Target, a phosphoribosyl-ATP pyrophosphatase from Alphaproteobacteria: MVDSLDRLYAAVLAAKRADPHTSRTARLLHSGRAKMAKKLAEEAIEVIIDAMHGGREAVIRESADLLYHLVVLWGAAGVNPKDVWKEMDRRERLLGIAEKLPKAAPEPEPRRQIVALESRRLHKRR

Starting antibody Fv, numbered sequentially along each chain: VH: QVQLKESGPGLVAPSQSLSITCTVSGLSIDFYVFNWVRQPPGKGLEWLGMITPSGKTSYNSTLKSRLSISKDNSKSQIFLKMNSLQTIDDARYYCVRIDVLAFFIAYWGQGTLVTVSA VL: QAVVTQESALTTSPGETVTLTCRSSTGAVTTNNLANWVQEKPDHLFTGLIGATNNLIPGVPARFSGSLIGDKAALTITGAQTEDEAIYFCALFYNRLWVFGGGTKLTVL

A model of the two together, with the target as the first chain:
Amino acid sequence: MVDSLDRLYAAVLAAKRADPHTSRTARLLHSGRAKMAKKLAEEAIEVIIDAMHGGREAVIRESADLLYHLVVLWGAAGVNPKDVWKEMDRRERLLGIAEKLPKAAPEPEPRRQIVALESRRLHKRR
Amino acid sequence: QVQLKESGPGLVAPSQSLSITCTVSGLSIDFYVFNWVRQPPGKGLEWLGMITPSGKTSYNSTLKSRLSISKDNSKSQIFLKMNSLQTIDDARYYCVRIDVLAFFIAYWGQGTLVTVSA
Amino acid sequence: QAVVTQESALTTSPGETVTLTCRSSTGAVTTNNLANWVQEKPDHLFTGLIGATNNLIPGVPARFSGSLIGDKAALTITGAQTEDEAIYFCALFYNRLWVFGGGTKLTVL
């Protein structure tokens, strides 16, 4: 459910060809990758400050600003959000699956070596 | 190494404006939070306001209407402007850098003395 | 508006452990108030000691430590030394605002 970020990315790609005088995103893209990265870092600091003693609403607003600048930087760097989601899914499977799989790792029990039988058989669909 | 140096007018006539410049050497100011703090003679510390890397400002609520903080990253300078000075504004004014990751109010300039004299 | 209260003066002796406190008018001090401790020595020499409740600022002697005790932030000097005679300010963070306490004059005799 990252549809709003995917729509933002599409708009960022379109803004690459837009007139910097008519679009904030086009102006930011025109400013260069170093300045785009600087804006991202600045917004990260705003989120940090509001998380310390700010209200929930302030964190939400600054998080949206942070995500906007991250997606702009992705557009400039040629990074598709779908590849980022794919990497997040890979990590979730490894860590969530690994948390379940480590039970298997710390159990070198020979007695359960009925091998071919485990087959397969019963899989959860996800 | 890293130094914060405040430069101000010294003497200000009542009802006039104060402008102080904090010049930072040995470090880029781009990703640091800066505070302004004052100490009236013989008294404690009073926080005036801060400016974040993005340029957002926050001010002491009792002084907010008279204060303006800004910066110029290319010059490594942070600015304090205060309007309508009176003798109660006599103080040493300090520029202070905060480390955002640890939130230290650790790195103080030497301060600049401001006297409001009729 | 928030008021931050500190002891006005404390006296200790070399080698003793002394604790300074920092109280908030708004309620119990928590880690979200990012308690800071700053030392003032002659001649207007300010040095940060502790940030974010208990983080020792690099270069500060290990005899200084910060904590929360009850509803207050605390600065503890374990084995006070004569050079620790100074004025100590705490500062608390409230939604992008910092508030300083009135300062504690520590005398080491």

The site was a mostly helical stretch of the target, from Lys38 to Gly54, together with Glu62 and Asp65. It offered hydrophobic side chains (Ile45, Ile48, Ile49, Met52), several acids, including Glu42, Glu46 and Asp50, and His53 in a loop. All structures and binding effects here were model predictions, and experiments might show otherwise.

## Variant 1: light 95 and 96

Light Asn95Lys and Arg96Lys were made together. Asn95 had a backbone hydrogen bond with target His53, while Arg96 formed salt bridges with Glu46 and Asp50 and lay against Ile49. The pair was predicted to weaken binding greatly. No reliable complex emerged, and either substitution could have been responsible.

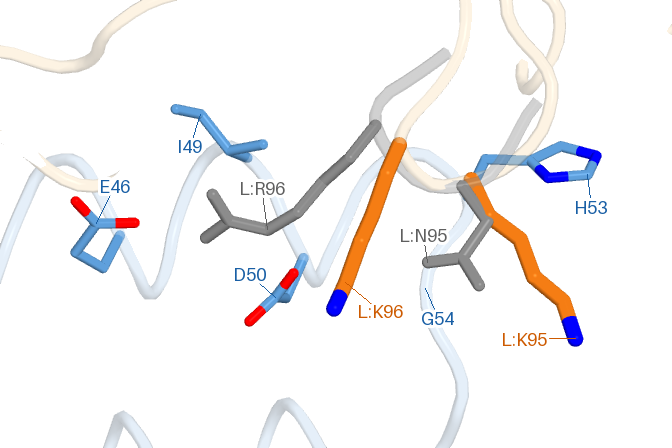
Light Asn95Lys and Arg96Lys overlaid on the earlier pose near Glu46, Asp50 and His53, with old side chains gray, new ones orange and target residues blue. Each close-up shows one of several predicted models, with close polar atoms joined by dashes; the description keeps to bonds found in a majority of the models.

## Variant 2: heavy 56 and light 32

Heavy Lys56Arg changed a residue that touched target Glu46 and paired with Glu62, and light Asn32Gly removed a side chain resting on Met52. Binding was predicted to strengthen, and this became the working design. Arg56 kept both contacts and added a salt bridge to Asp50. Gly32 only grazed Met52 and His53, while light Phe93 gained Ile49. Arginine's broad charged group may have suited the clustered acids, though neither substitution was tested alone.

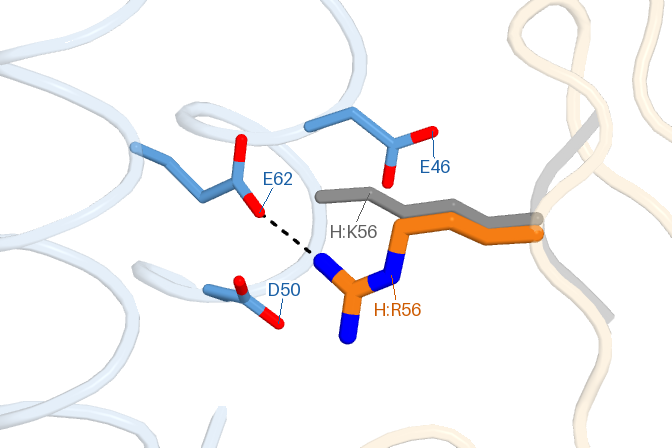
Heavy Lys56Arg with target Glu46, Asp50 and Glu62.

## Variant 3: light 96

Light Arg96Lys, now alone, replaced the partner of target Glu46, Asp50 and Ile49. It was predicted to weaken binding sharply, and the complex could not be placed with confidence. Positive charge was evidently insufficient: lysine probably could not span two carboxylates as arginine's guanidinium group did.

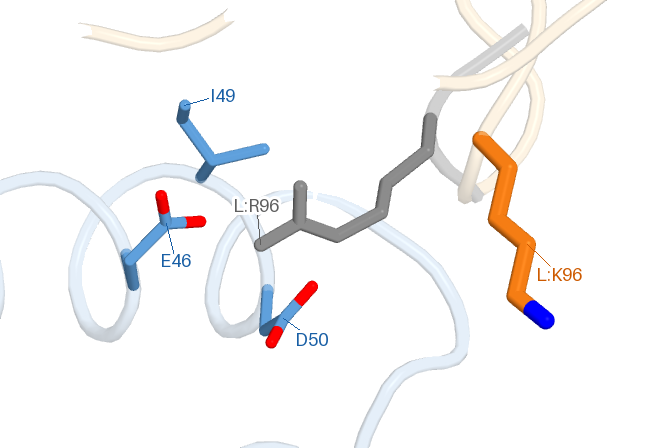
Light Arg96Lys overlaid on the earlier pose, with target Glu46, Ile49 and Asp50.

## Variant 4: heavy 30 and 54

Heavy Asp30Leu replaced the salt-bridge partner of target Lys38, and heavy Ser54Asp altered a residue that touched Glu42 and hydrogen-bonded to Glu46. Predicted binding weakened severely, with no dependable pose. Asp54 may have been repelled by the two glutamates, although the lost salt bridge could also have contributed.

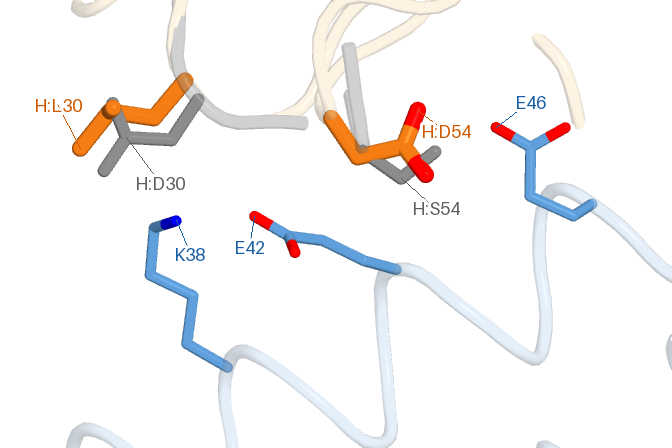
Heavy Asp30Leu and Ser54Asp with target Lys38, Glu42 and Glu46.

## Variant 5: heavy 30

Heavy Asp30Tyr put an aromatic ring in place of the acid paired with target Lys38. Predicted binding was essentially unchanged, so the working design kept Asp30. Tyr30 lay against Lys38 and Glu42 and hydrogen-bonded to the latter, while light Phe93 lost Ile49. The salt bridge thus appeared replaceable.

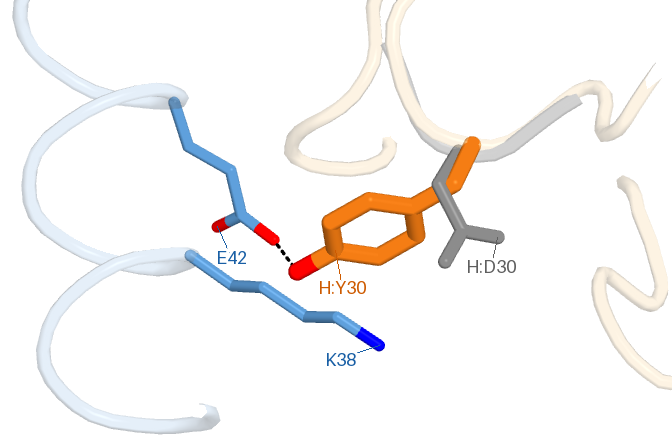
Heavy Asp30Tyr with target Lys38 and Glu42.

## Variant 6: heavy 100

Heavy Val100Ile enlarged a side chain in contact with target Ile45. It made little difference to predicted binding and was not kept. Ile100 reached Ile49 as well as Ile45, suggesting room for an extra carbon but little benefit from it.

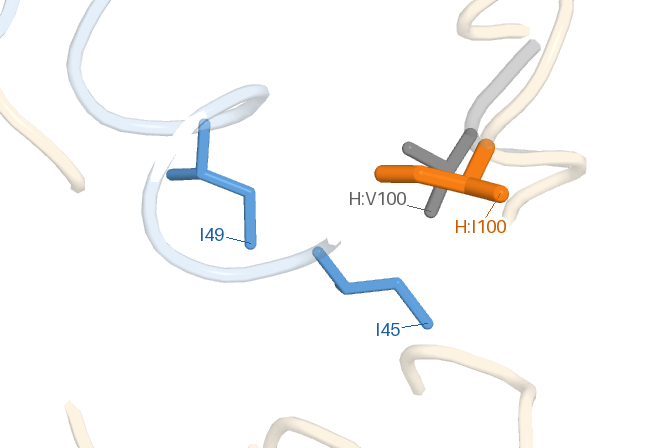
Heavy Val100Ile with target Ile45 and Ile49, the old binder overlaid on the new pose.

## Variant 7: heavy 30 and 31

Heavy Asp30Leu, at the salt bridge to target Lys38, was combined with heavy Phe31Gln, whose original ring covered Lys38, Ala41 and Ile45. Binding was predicted to stay about level, and neither was adopted. Leu30 still touched Lys38, but Gln31 scarcely reached Ile45. Heavy Val100 and Phe104 took over Ile48 from Phe103, and Phe104 gained Met52, perhaps compensating. Tolerance of Leu30 here made Asp54 the likelier cause in variant 4.

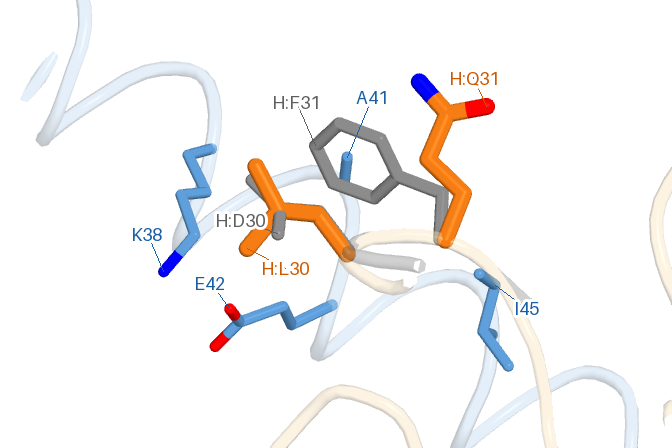
Heavy Asp30Leu and Phe31Gln with target Lys38, Ala41, Glu42 and Ile45.

## Variant 8: heavy 50

Heavy Met50Lys introduced a charge where methionine had only brushed target Ile49. The prediction was for far weaker binding, without a trustworthy pose. So faint a contact did not explain this; burying a charge may have disturbed the antibody's own packing.

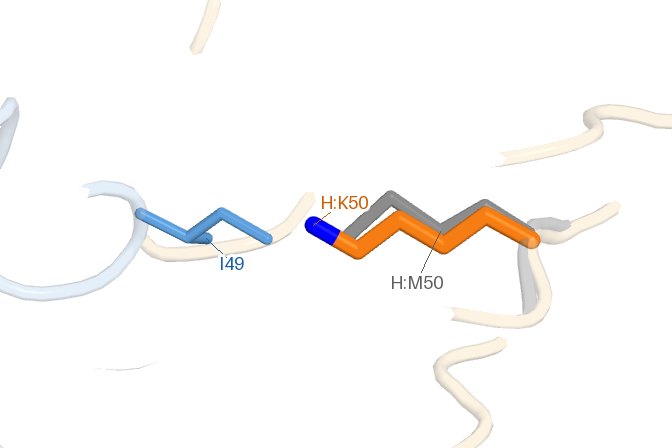
Heavy Met50Lys overlaid on the earlier pose beside target Ile49.

## Variant 9: heavy 30 and 56

Heavy Asp30Glu lengthened the acid facing target Lys38, and heavy Arg56Met replaced the residue touching Glu46 and bridging Asp50 and Glu62. Together they were predicted to weaken binding drastically, leaving the pose unresolved. Since position 30 had accepted larger changes, losing the positive charge at 56 seemed the more probable cause.

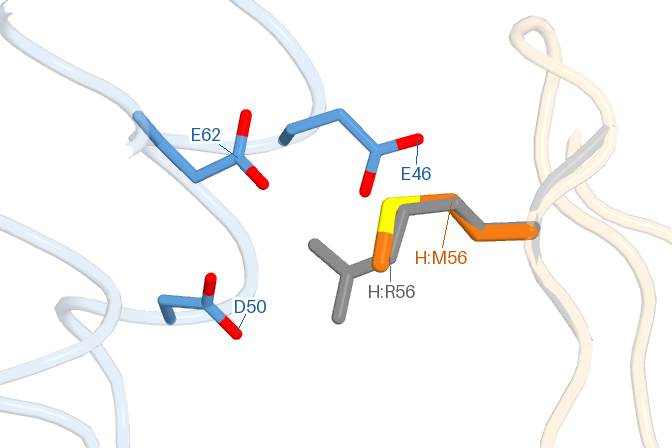
Heavy Arg56Met overlaid on the earlier pose, with target Glu46, Asp50 and Glu62.

## Variant 10: light 32 and 34

Light Gly32Ser and Leu34Phe added bulk near target Met52, which Leu34 contacted directly; Gly32 had only skimmed Met52 and His53. A large weakening of binding was predicted, and no convincing complex formed. Position 32 had previously held the larger asparagine, so crowding by Phe34 was a plausible, though unisolated, explanation.

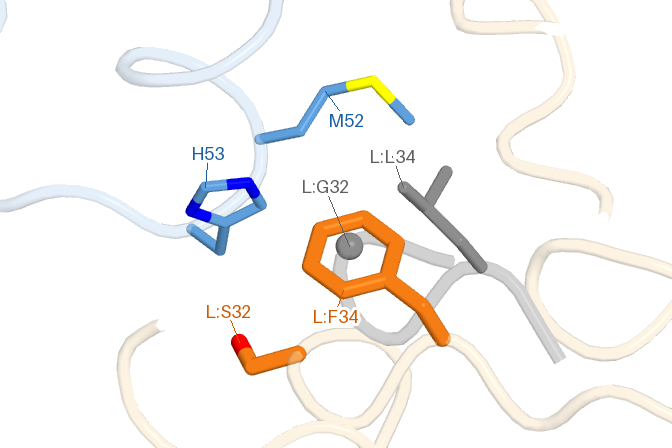
Light Gly32Ser and Leu34Phe with target Met52 and His53.

## Variant 11: heavy 33 and light 93

Heavy Val33Pro altered a residue in marginal contact with target Ile49, and light Phe93His changed a ring lying on Ile49 and Met52. Modelled binding weakened markedly, with the pose left uncertain. Proline might have distorted the heavy-chain backbone, or polar histidine might have suited the hydrophobic patch poorly.

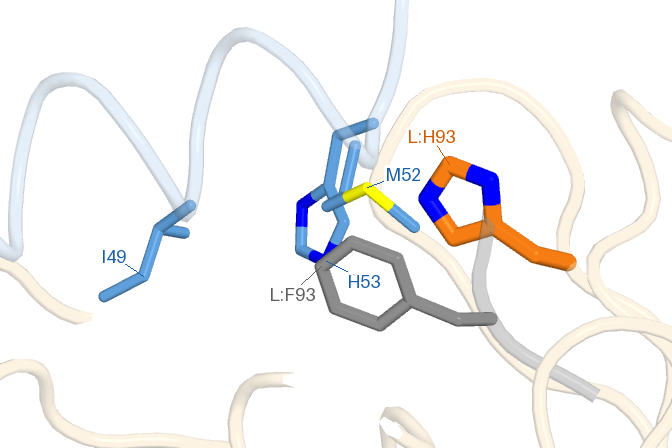
Light Phe93His with target Ile49, Met52 and His53.

## Variant 12: heavy 98

Heavy Ile98Trp enlarged a CDR-H3 residue that had no consistent contact with the target. It was predicted to strengthen binding and joined the working design. Trp98 made no lasting contact either, but heavy Val100 gained Ile48 and Ile49, Leu101 gained Ile45, and Phe103 lost Ile48 and Met52. The tryptophan probably acted indirectly, by repositioning the loop over the hydrophobic patch.

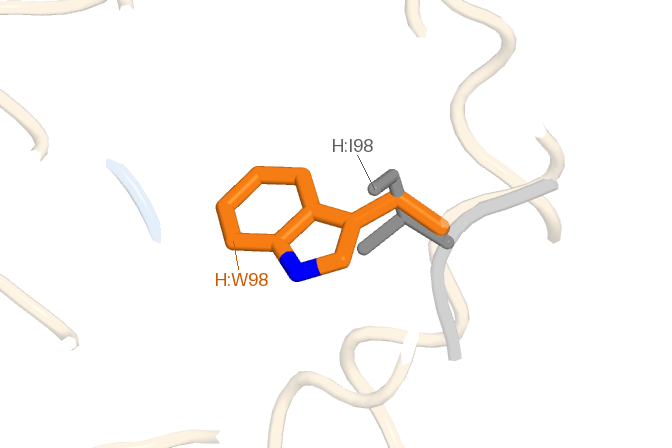
Heavy Ile98Trp, with no target residue near enough to be drawn.

## Variant 13: heavy 53 and 56

Heavy Pro53Arg replaced a residue set against target Glu42 and Ile45. Heavy Arg56Leu replaced one that touched Glu46 and now paired with Glu62 and Asp65. The combination was predicted to weaken binding substantially and gave no settled pose. Position 56 had again lost its charge, though bulky Arg53 could also have crowded the helix.

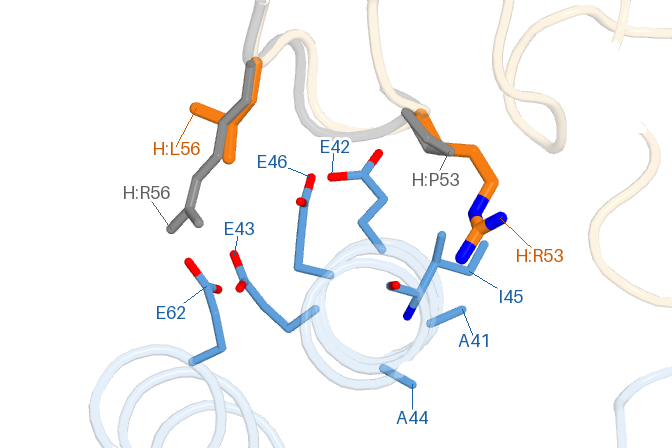
Heavy Pro53Arg and Arg56Leu overlaid on the earlier pose, near target Glu42, Ile45, Glu46 and Glu62.

## Variant 14: heavy 101 and light 33

Heavy Leu101Phe enlarged a contact with target Ile45, and light Asn33Glu changed a hydrogen-bond partner of His53. Binding was predicted to weaken. Phe101 touched Ile45 and Ile48, and Glu33 kept the hydrogen bond and pressed against His53. However, heavy Val100 lost Ile45 and Ile49, and Phe104 lost Ile48. The new ring may have displaced its neighbours, although Glu33 could have shared the responsibility.

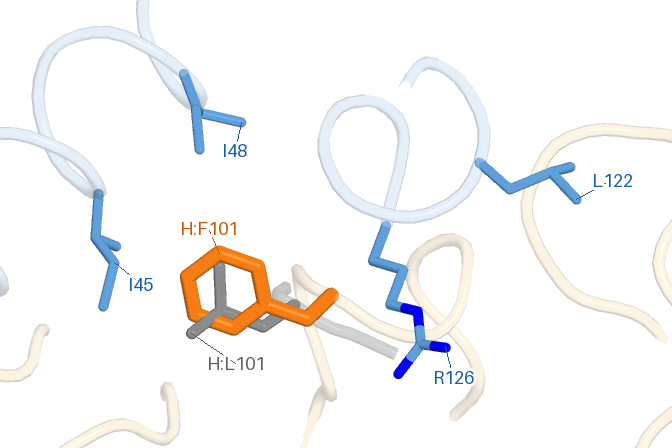
Heavy Leu101Phe with target Ile45, Ile48, Leu122 and Arg126.

## Variant 15: heavy 54 and light 93

Heavy Ser54Asn changed a hydrogen-bond partner of target Glu46, and light Phe93Thr removed a ring contacting Ile49 and His53. These were predicted to weaken binding greatly. Asn54 hydrogen-bonded to Glu43 and Glu46 and touched Glu42, but Thr93 made only a glancing contact with His53, and light Asn95 lost its backbone-to-backbone hydrogen bond there. The missing ring probably cost more than the added polar contacts returned.

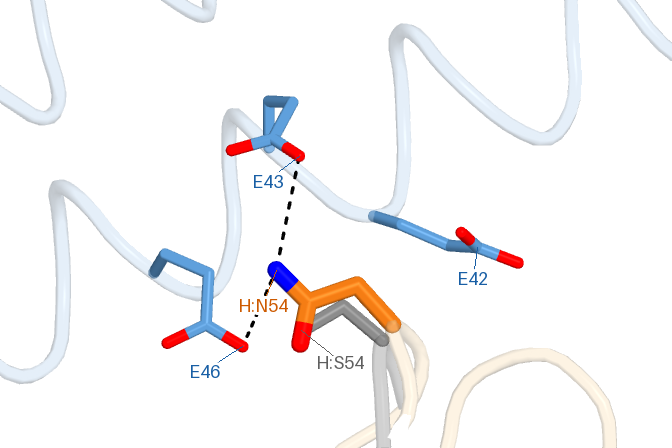
Heavy Ser54Asn with target Glu42, Glu43 and Glu46.

## The resulting design

The best design was variant 12, carrying heavy Lys56Arg, heavy Ile98Trp and light Asn32Gly. It was predicted to bind far more strongly than the start, though its modelled interface was only moderately certain.

Final sequence: VH: QVQLKESGPGLVAPSQSLSITCTVSGLSIDFYVFNWVRQPPGKGLEWLGMITPSGRTSYNSTLKSRLSISKDNSKSQIFLKMNSLQTIDDARYYCVRWDVLAFFIAYWGQGTLVTVSA VL: QAVVTQESALTTSPGETVTLTCRSSTGAVTTGNLANWVQEKPDHLFTGLIGATNNLIPGVPARFSGSLIGDKAALTITGAQTEDEAIYFCALFYNRLWVFGGGTKLTVL

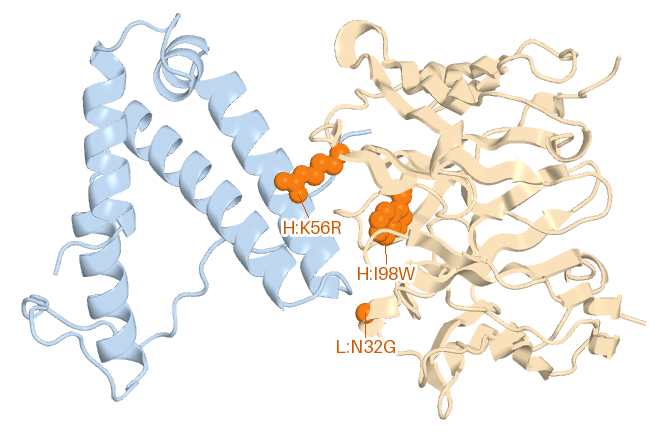
The whole final complex, with the target pale blue, the binder pale orange and the changed side chains as orange spheres.

The predictions favored positive charge facing the target's acids: arginine specifically at light 96 for Glu46 and Asp50, and a basic residue, probably arginine, at heavy 56 near Glu62. Heavy Thr52 and Ser54 supplied small hydrogen-bond donors for Glu46, while light Asn33 and Asn95 held His53.

The hydrophobic patch of Ile45, Ile48, Ile49 and Met52 suited aliphatic side chains at heavy 100, heavy 101 and light 34, and phenylalanine at heavy 104 and light 93, with heavy Trp98 apparently helping indirectly. Heavy 30 and 31 were more forgiving.

The predictions argued against lysine at light 96 or heavy 50. Less certainly, since these changes came in pairs, they also disfavored an acid at heavy 54, a neutral residue at heavy 56, a polar one at light 93, and added bulk at heavy 53, heavy 101 or light 34.